# Reviewing a minibinder against a bacterial SiaC family protein

This site asks a binder to cover exposed nonpolar side chains while accommodating the charged groups right beside them. The target, a bacterial SiaC family regulatory phosphoprotein domain-containing protein, presents a mostly helical surface where aliphatic and aromatic residues mix with lysines along one stretch and with carboxylates along another. Every structure and effect on binding described here is a computational judgment, not a measurement.

Target sequence: MIMQQVEIEATYRSPHVIFNLEDNKFSFEGNSILVNVDEFYDPLLNWMDEYVKRKSKGEVEIVFDIEYTNLASAKRLVFFLYRLKELQDKGVAVKVYWRYYSNDSDAYEMGQDFAQMLELPIQFLQYEKLKKREIWSD

Starting binder: REPLRRYVERMARHSPASLRSSLRLFRAARRVSGDAAGIRRLAIDVLDESDSAEELFRRAVEAARRVLQ

Backbone model:
């Protein structure tokens, strides 16, 4: 079976998602305040399950840059991060970046709590709202 | 073990019922358990079973107490 790359455009309530298989650079950016979180996240979690089965070596980079998150979305993000931990346990070099605004201590602390609970190393990248850069731009 | 049990009981009485508080309870349980992978699985299962922050926190307190016995 051939996995397909993922790109989902952002809406007001859901993030922009990129899973690029050519360079193994993934990202979530925007807001996640969905009511029907299963409809959005279940396909992504299922996709990631297949990725974990197939990826046995090398590396993957993933950026999380989410400003507003409801509880249901936060649970789904933890489920996704758990799959990244499974990849790391298999020996894949998993590089996780957590971008947050300098004055958003809640976003920072949430990322710290996820990293510590899962024992998944996360690099925290602070930015100012007026100087936000594209995640995967040269 | 006894300092971590006291921490869990203080959390149960004084912390707001939240995702953060619940994750911190699982972290405390992990420090005692010696089975980090088992605690991660337990946390994921409790998260999956809980529909509100209040239910999640109650279950996290119960889980942490059981591990500390």
């Amino acid at each position: 079976m051939i996995m397909q790359q993922v790109e989902i455009e952002a809406t007001y309530r859901s993030p922009h998602v990129i899973f690029n298989l050519e360079d193994n650079k993934f990202s979530f950016e925007g807001n996640s305040i969905l009511v029907n979180v299963d409809e959005f996240y279940d396909p992504l979690l299922n996709w990631m399950d297949e990725y974990v089965k197939r990826k046995s070596k090398g590396e993957v980079e993933i950026v999380f840059d989410i400003e507003y998150t409801n509880l249901a979305s936060a649970k789904r993000l933890v489920f996704f991060l758990y799959r990244l931990k499974e990849l790391q346990d298999k020996g894949v070099a998993v590089k996780v970046y957590w971008r947050y605004y300098s004055n958003d201590s809640d976003a920072y602390e949430m990322g710290q709590d996820f990293a510590q609970m899962l024992e998944l190393p996360i690099q925290f990248l602070q930015y100012e709202k007026l100087k936000k850069r594209e995640i995967w731009s040269d | 073990r006894e300092p971590l049990r006291r921490y869990v009981e203080r959390m149960a009485r004084h912390s707001p019922a939240s995702l953060r508080s619940s994750l911190r309870l699982f972290r405390a349980a992990r420090r005692v358990s010696g089975d980090a992978a088992g605690i991660r699985r337990l946390a994921i299962d409790v998260l999956d079973e809980s529909d509100s922050a209040e239910e999640l926190f109650r279950r996290a307190v119960e889980a942490a107490r059981r591990v500390l016995q």

The 69-residue binder faces the target mainly through helices 2 and 3. All swaps are in the binder, and each mutant is compared with the reference, meaning the best design up to that point.

## The acidic patch and the aromatic face

R20S shortens a helix 2 arginine that lies against target E109 and forms salt bridges with E109 and D113. The predicted consequence for complex formation is a gain, and this mutant becomes the reference. The serine hydrogen-bonds to D113. A compact donor may fit here with less strain than arginine, enough to outweigh the lost salt bridges.

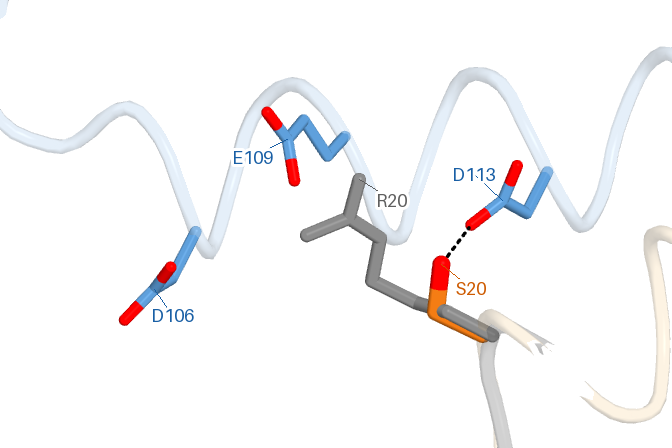
R20S beside target D106, E109 and D113, with the old side chain gray, the new one orange and target residues blue. Here and below, any dashes link polar atoms that lie close in one sampled model; the discussion ignores those that don't recur across predictions.

I44F puts a ring on helix 3, where isoleucine rests against target F79 and Y82. The swap is predicted to strongly disfavor complex formation and is dropped. No reliable bound arrangement emerges, possibly because phenylalanine is too bulky for the space beside the target's own rings.

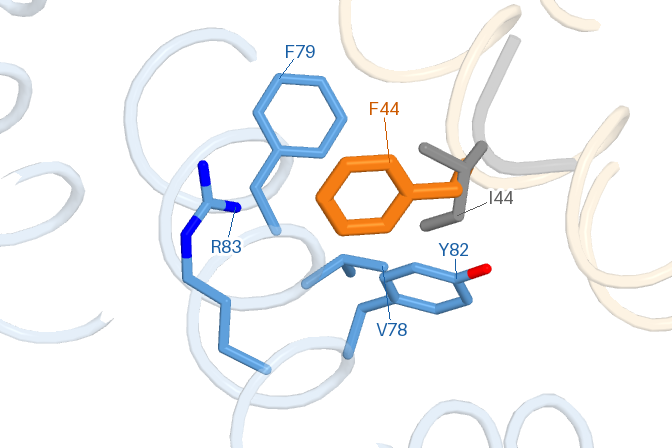
I44F laid onto the reference pose, with target V78, F79, Y82 and R83.

## Around target L71 and F114

L56V alters a helix 4 leucine that only grazes target L71. After this swap, the binder is expected to bind far more loosely, so leucine stays. The mutant cannot be placed on the target with confidence. So faint a contact hardly explains the loss; the leucine may instead support the packing of the binder's own helices.

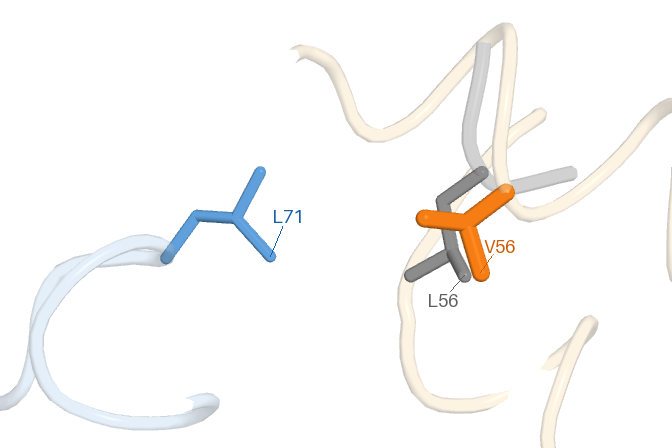
L56V shown with target L71.

L19V/L23M changes helix 2, where L19 touches target F114 and L23 sits against target D113, F114 and M117. The computed result is a large loss, and neither swap is kept. The binding geometry becomes uncertain. Valine has less reach than leucine and methionine is more flexible, so either could loosen the packing, but their effects cannot be separated.

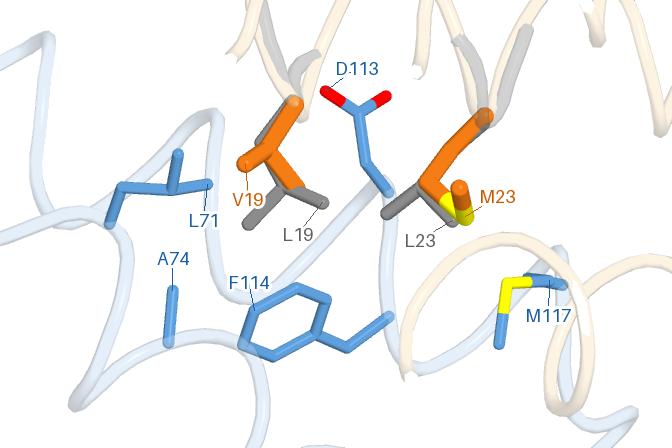
L19V/L23M among target L71, A74, D113, F114 and M117.

## Along binder helix 3

D48S/A63E replaces a helix 3 aspartate that leans on target F79 and a helix 4 alanine with no consistent target contact. Together the swaps are predicted to weigh heavily against complex formation, and the reference stands. S48 only brushes F79, while E63 finds no lasting partner on the target. Reduced packing could be responsible, as could the new charge on helix 4.

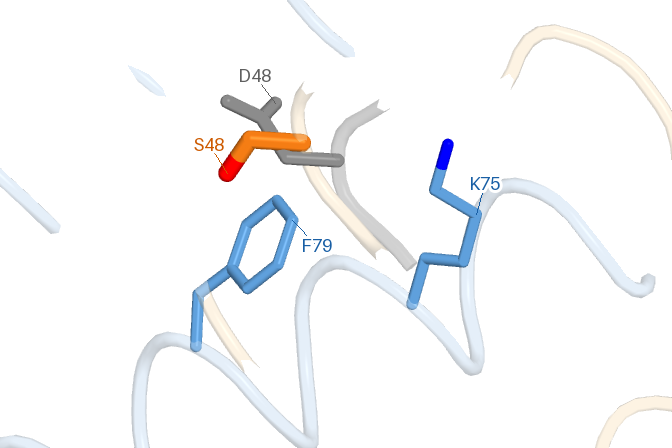
The D48S swap of D48S/A63E, with target K75 and F79.

R40I removes a helix 3 arginine that contacts target L118 and pairs with target E119, close to the like charge of target K85. After R40I, the binder is predicted to bind much tighter, making R20S/R40I the reference. The isoleucine nestles against target Y82 and L118, and binder R24 gains packing against target D113. Added nonpolar contact and relief of charge repulsion probably more than repay the lost salt bridge.

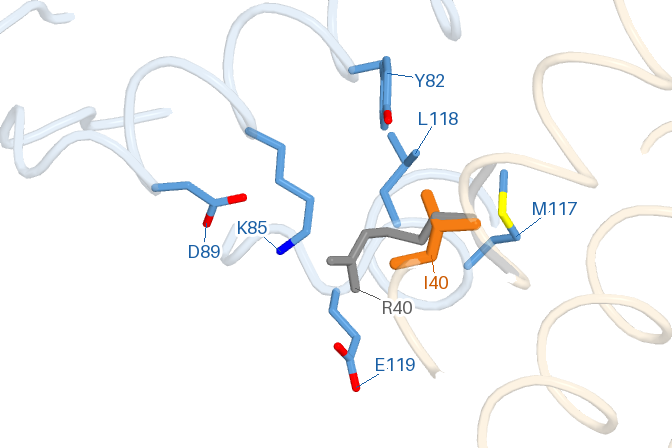
R40I with target Y82, K85, D89, M117, L118 and E119.

D48S now comes alone, shortening the aspartate that lies against target F79. Its modelled consequence is a large loss, and aspartate is retained. This time no dependable complex is obtained. The swap is therefore damaging without A63E, at least in this background, perhaps because serine covers too little of F79.

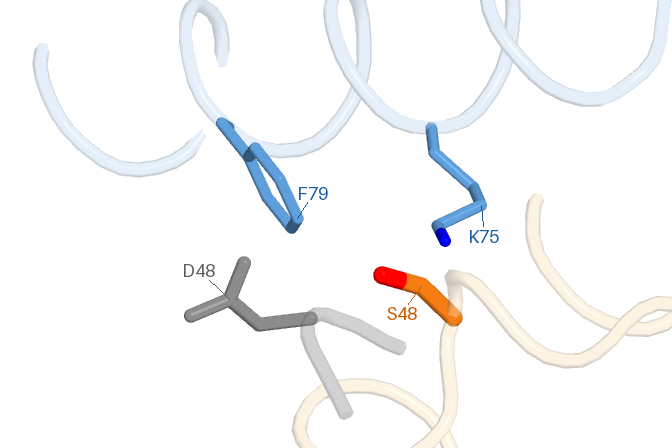
D48S overlaid on the reference pose, near target K75 and F79.

L47P affects a helix 3 leucine whose side chain meets target V78 and F79 and whose backbone hydrogen-bonds to target K75. The swap is predicted to sharply disfavor the complex and is set aside. The binder's position is left unresolved. Proline lacks the amide hydrogen a helix uses, so it may distort this segment as well as remove packing.

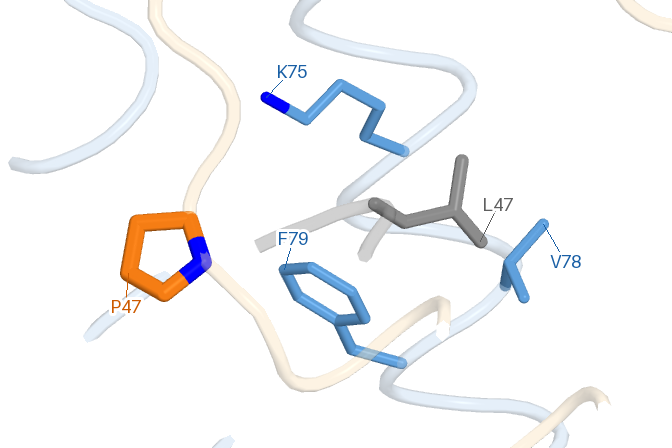
L47P superimposed on the reference pose, with target K75, V78 and F79.

## The central contacts and their flanks

S20N/A53V enlarges both the helix 2 serine that bonds to target D113 and a helix 4 alanine in glancing contact with target L71. After these swaps, predicted binding is far weaker, and both are discarded. There is no trustworthy pose to inspect. Crowding at either position is plausible, but neither swap can be singled out.

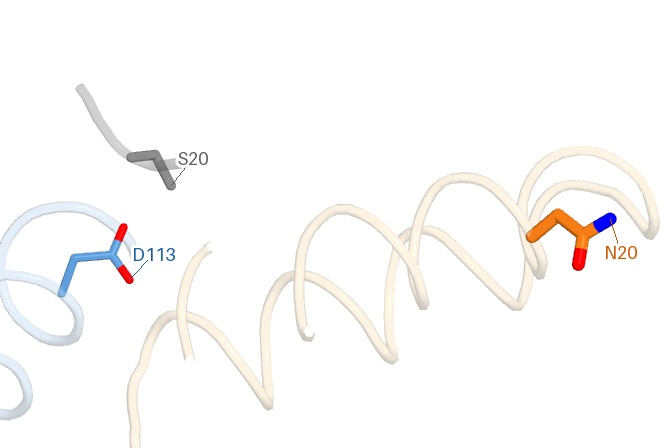
The S20N swap of S20N/A53V, laid onto the reference pose beside target D113.

L23F/L47A enlarges the leucine against target D113, F114 and M117 while trimming the one against target V78 and F79. The predicted effect on complex formation is a steep loss, so both leucines remain. No convincing bound structure results. The ring might overfill one spot, the alanine might leave a gap at the other, or both.

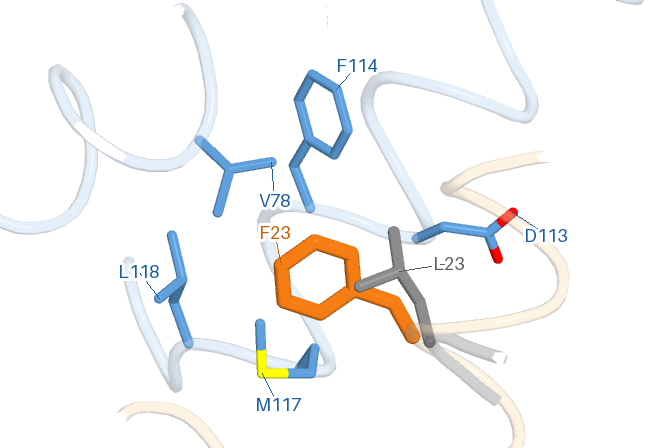
The L23F swap of L23F/L47A on the reference pose, with target V78, D113, F114, M117 and L118.

L47V places a shorter, beta-branched side chain where leucine reaches target V78 and F79. It is computed to strongly disfavor complex formation and is not adopted. The binder again has no well-defined placement. Nonpolar character alone seems insufficient, since valine has less reach and is also less suited to a helix.

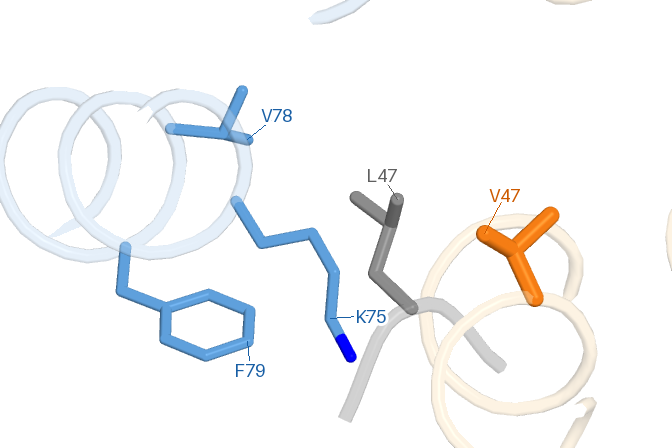
L47V mapped onto the reference pose, next to target K75, V78 and F79.

L47F puts a larger, flat side chain at the same contact with target V78 and F79. After L47F, the binder is expected to hold much more loosely, and the reference is unchanged. Phenylalanine preserves the backbone bond to target K75 and the contact with V78 but loses F79. With smaller and larger replacements both faring poorly, leucine's particular shape appears to matter.

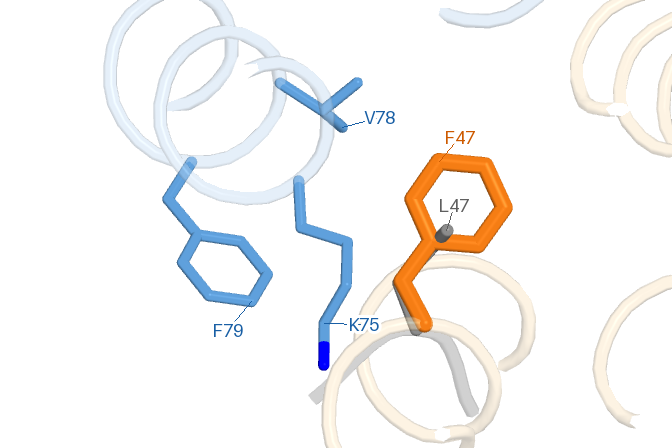
L47F with target K75, V78 and F79.

## The polar side of binder helix 2

R24K/R27A changes an arginine that packs and forms a salt bridge with target D113, and another that lies along target Q116 and hydrogen-bonds to it. The predicted consequence is a gain, and both swaps join the reference. K24 keeps the D113 interactions and adds a salt bridge to target E109, while A27 still touches Q116 without the hydrogen bond. Binder S20 also gains a hydrogen bond to E109. Fuller engagement of the acidic patch may explain the result, though neither swap is tested alone.

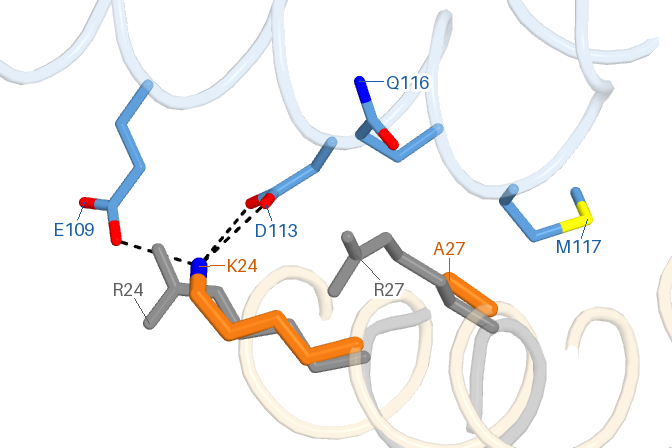
R24K/R27A facing target E109, D113, Q116 and M117.

K24N replaces the lysine bridging target E109 and D113 with a short, neutral amide. This is predicted to strongly disfavor the complex, so lysine is kept. The mutant yields no credible binding geometry. Because arginine and lysine both serve here, the position probably needs positive charge, reach or both.

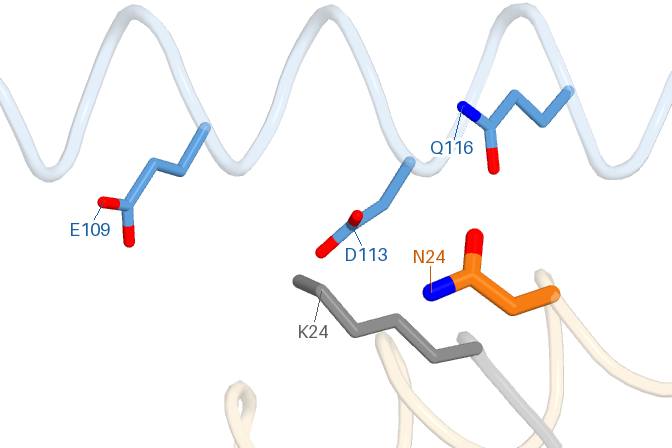
K24N shown with target E109, D113 and Q116.

## Beside target Y82 and D113

I44L moves the branch point of the helix 3 side chain touching target F79 and Y82. After the swap, the binder is predicted to bind about as before, and the reference keeps isoleucine. Leucine contacts the same rings, suggesting that the exact branching matters little here.

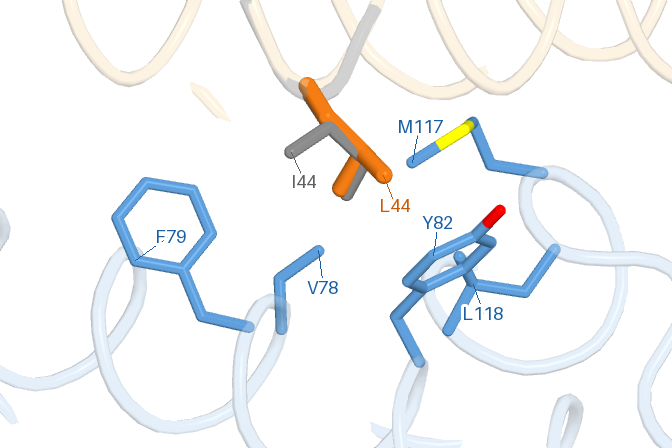
I44L among target V78, F79, Y82, M117 and L118.

I44V trims a carbon from that same isoleucine against target F79 and Y82. The computed consequence is essentially no difference, and the reference holds. Valine still reaches both rings. The position seems to accept aliphatic side chains of moderate size, in contrast to the bulkier phenylalanine.

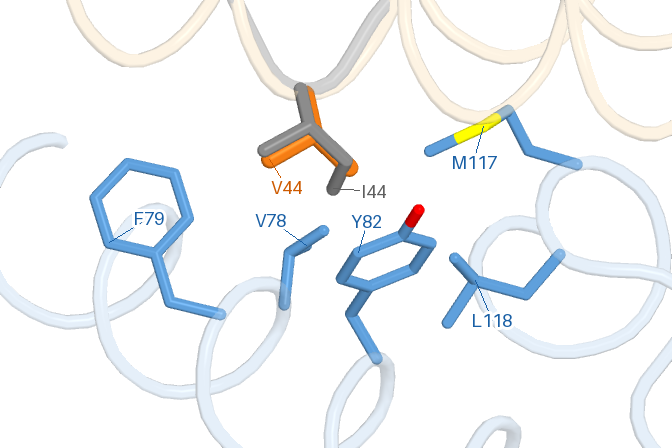
I44V among target V78, F79, Y82, M117 and L118.

S20K introduces a long cation where the helix 2 serine hydrogen-bonds to target E109 and D113. It is predicted to greatly disfavor complex formation, so serine stays. No reliable pose is found despite the complementary charge. Arginine also ranked below serine, which suggests that a compact fit matters more than charge here; repulsion from nearby binder K24 may add to the cost.

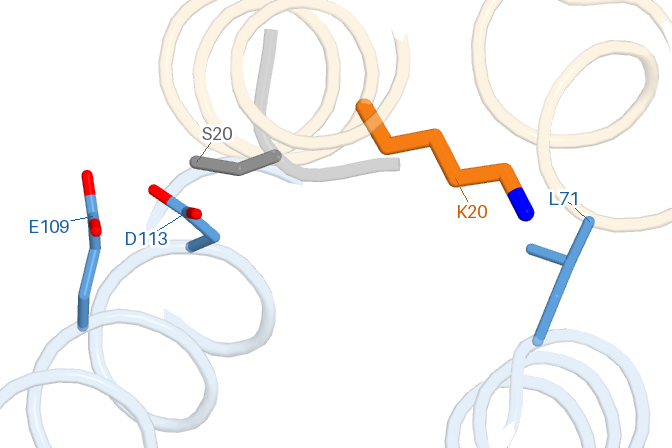
S20K laid onto the reference pose, with target L71, E109 and D113.

I44P sets proline within helix 3, in place of the isoleucine contacting target F79 and Y82. After I44P, modelled binding is far looser, and the swap is rejected. The bound arrangement is uncertain. Since similarly sized valine is tolerated, disruption of the helix is a likelier cause than lost bulk.

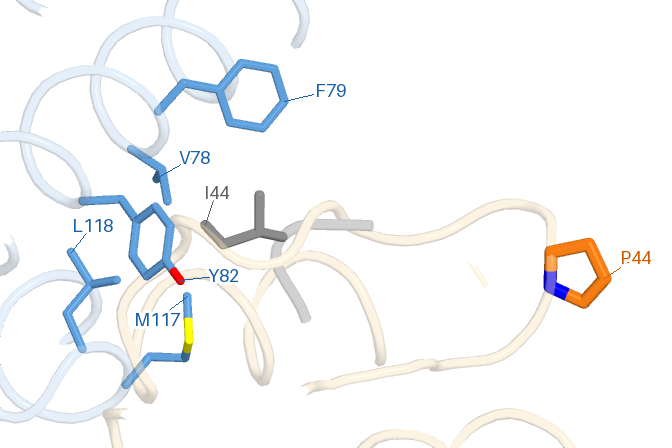
I44P overlaid on the reference pose, with target V78, F79, Y82, M117 and L118.

## The interface as a whole

The best design is R20S/R24K/R27A/R40I. Its interface is confidently modelled, and its predicted binding is far better than that of the starting binder.

Final sequence: REPLRRYVERMARHSPASLSSSLKLFAAARRVSGDAAGIIRLAIDVLDESDSAEELFRRAVEAARRVLQ

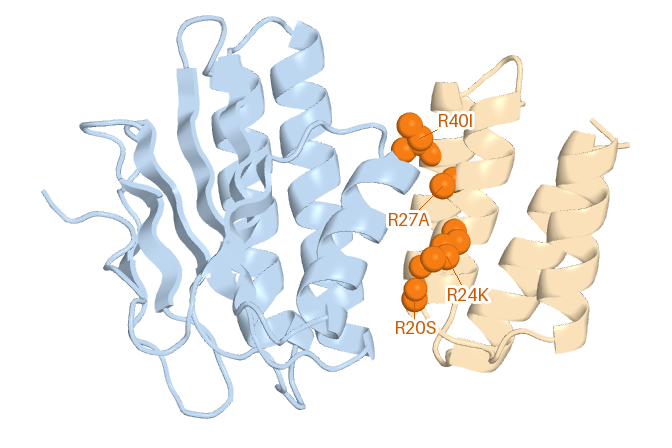
The whole final complex, with the target pale blue, the binder pale orange and side chains that differ from the start as orange spheres.

The predictions favor aliphatic side chains along binder helix 3: isoleucine at 40 against target Y82 and L118, isoleucine, leucine or valine at 44 against F79 and Y82, and leucine at 47 against V78 and F79. Binder D48 and L56 are worth preserving. So are L19 and L23, although they were changed only in paired swaps. Binder F26 and A43 pack against target M117, R30 pairs with target E119, and the S50 backbone bonds to target K75, but none of these was varied.

At the target's acidic E109 and D113, the predictions favor a small hydrogen-bond donor at binder position 20 and a long cation at 24, with alanine sufficient at 27 alongside K24. They argue against proline in helix 3, aromatic rings at 44 or 47, shortened side chains at 47 or 48, long basic residues at 20, and arginine at 40 beside target K85.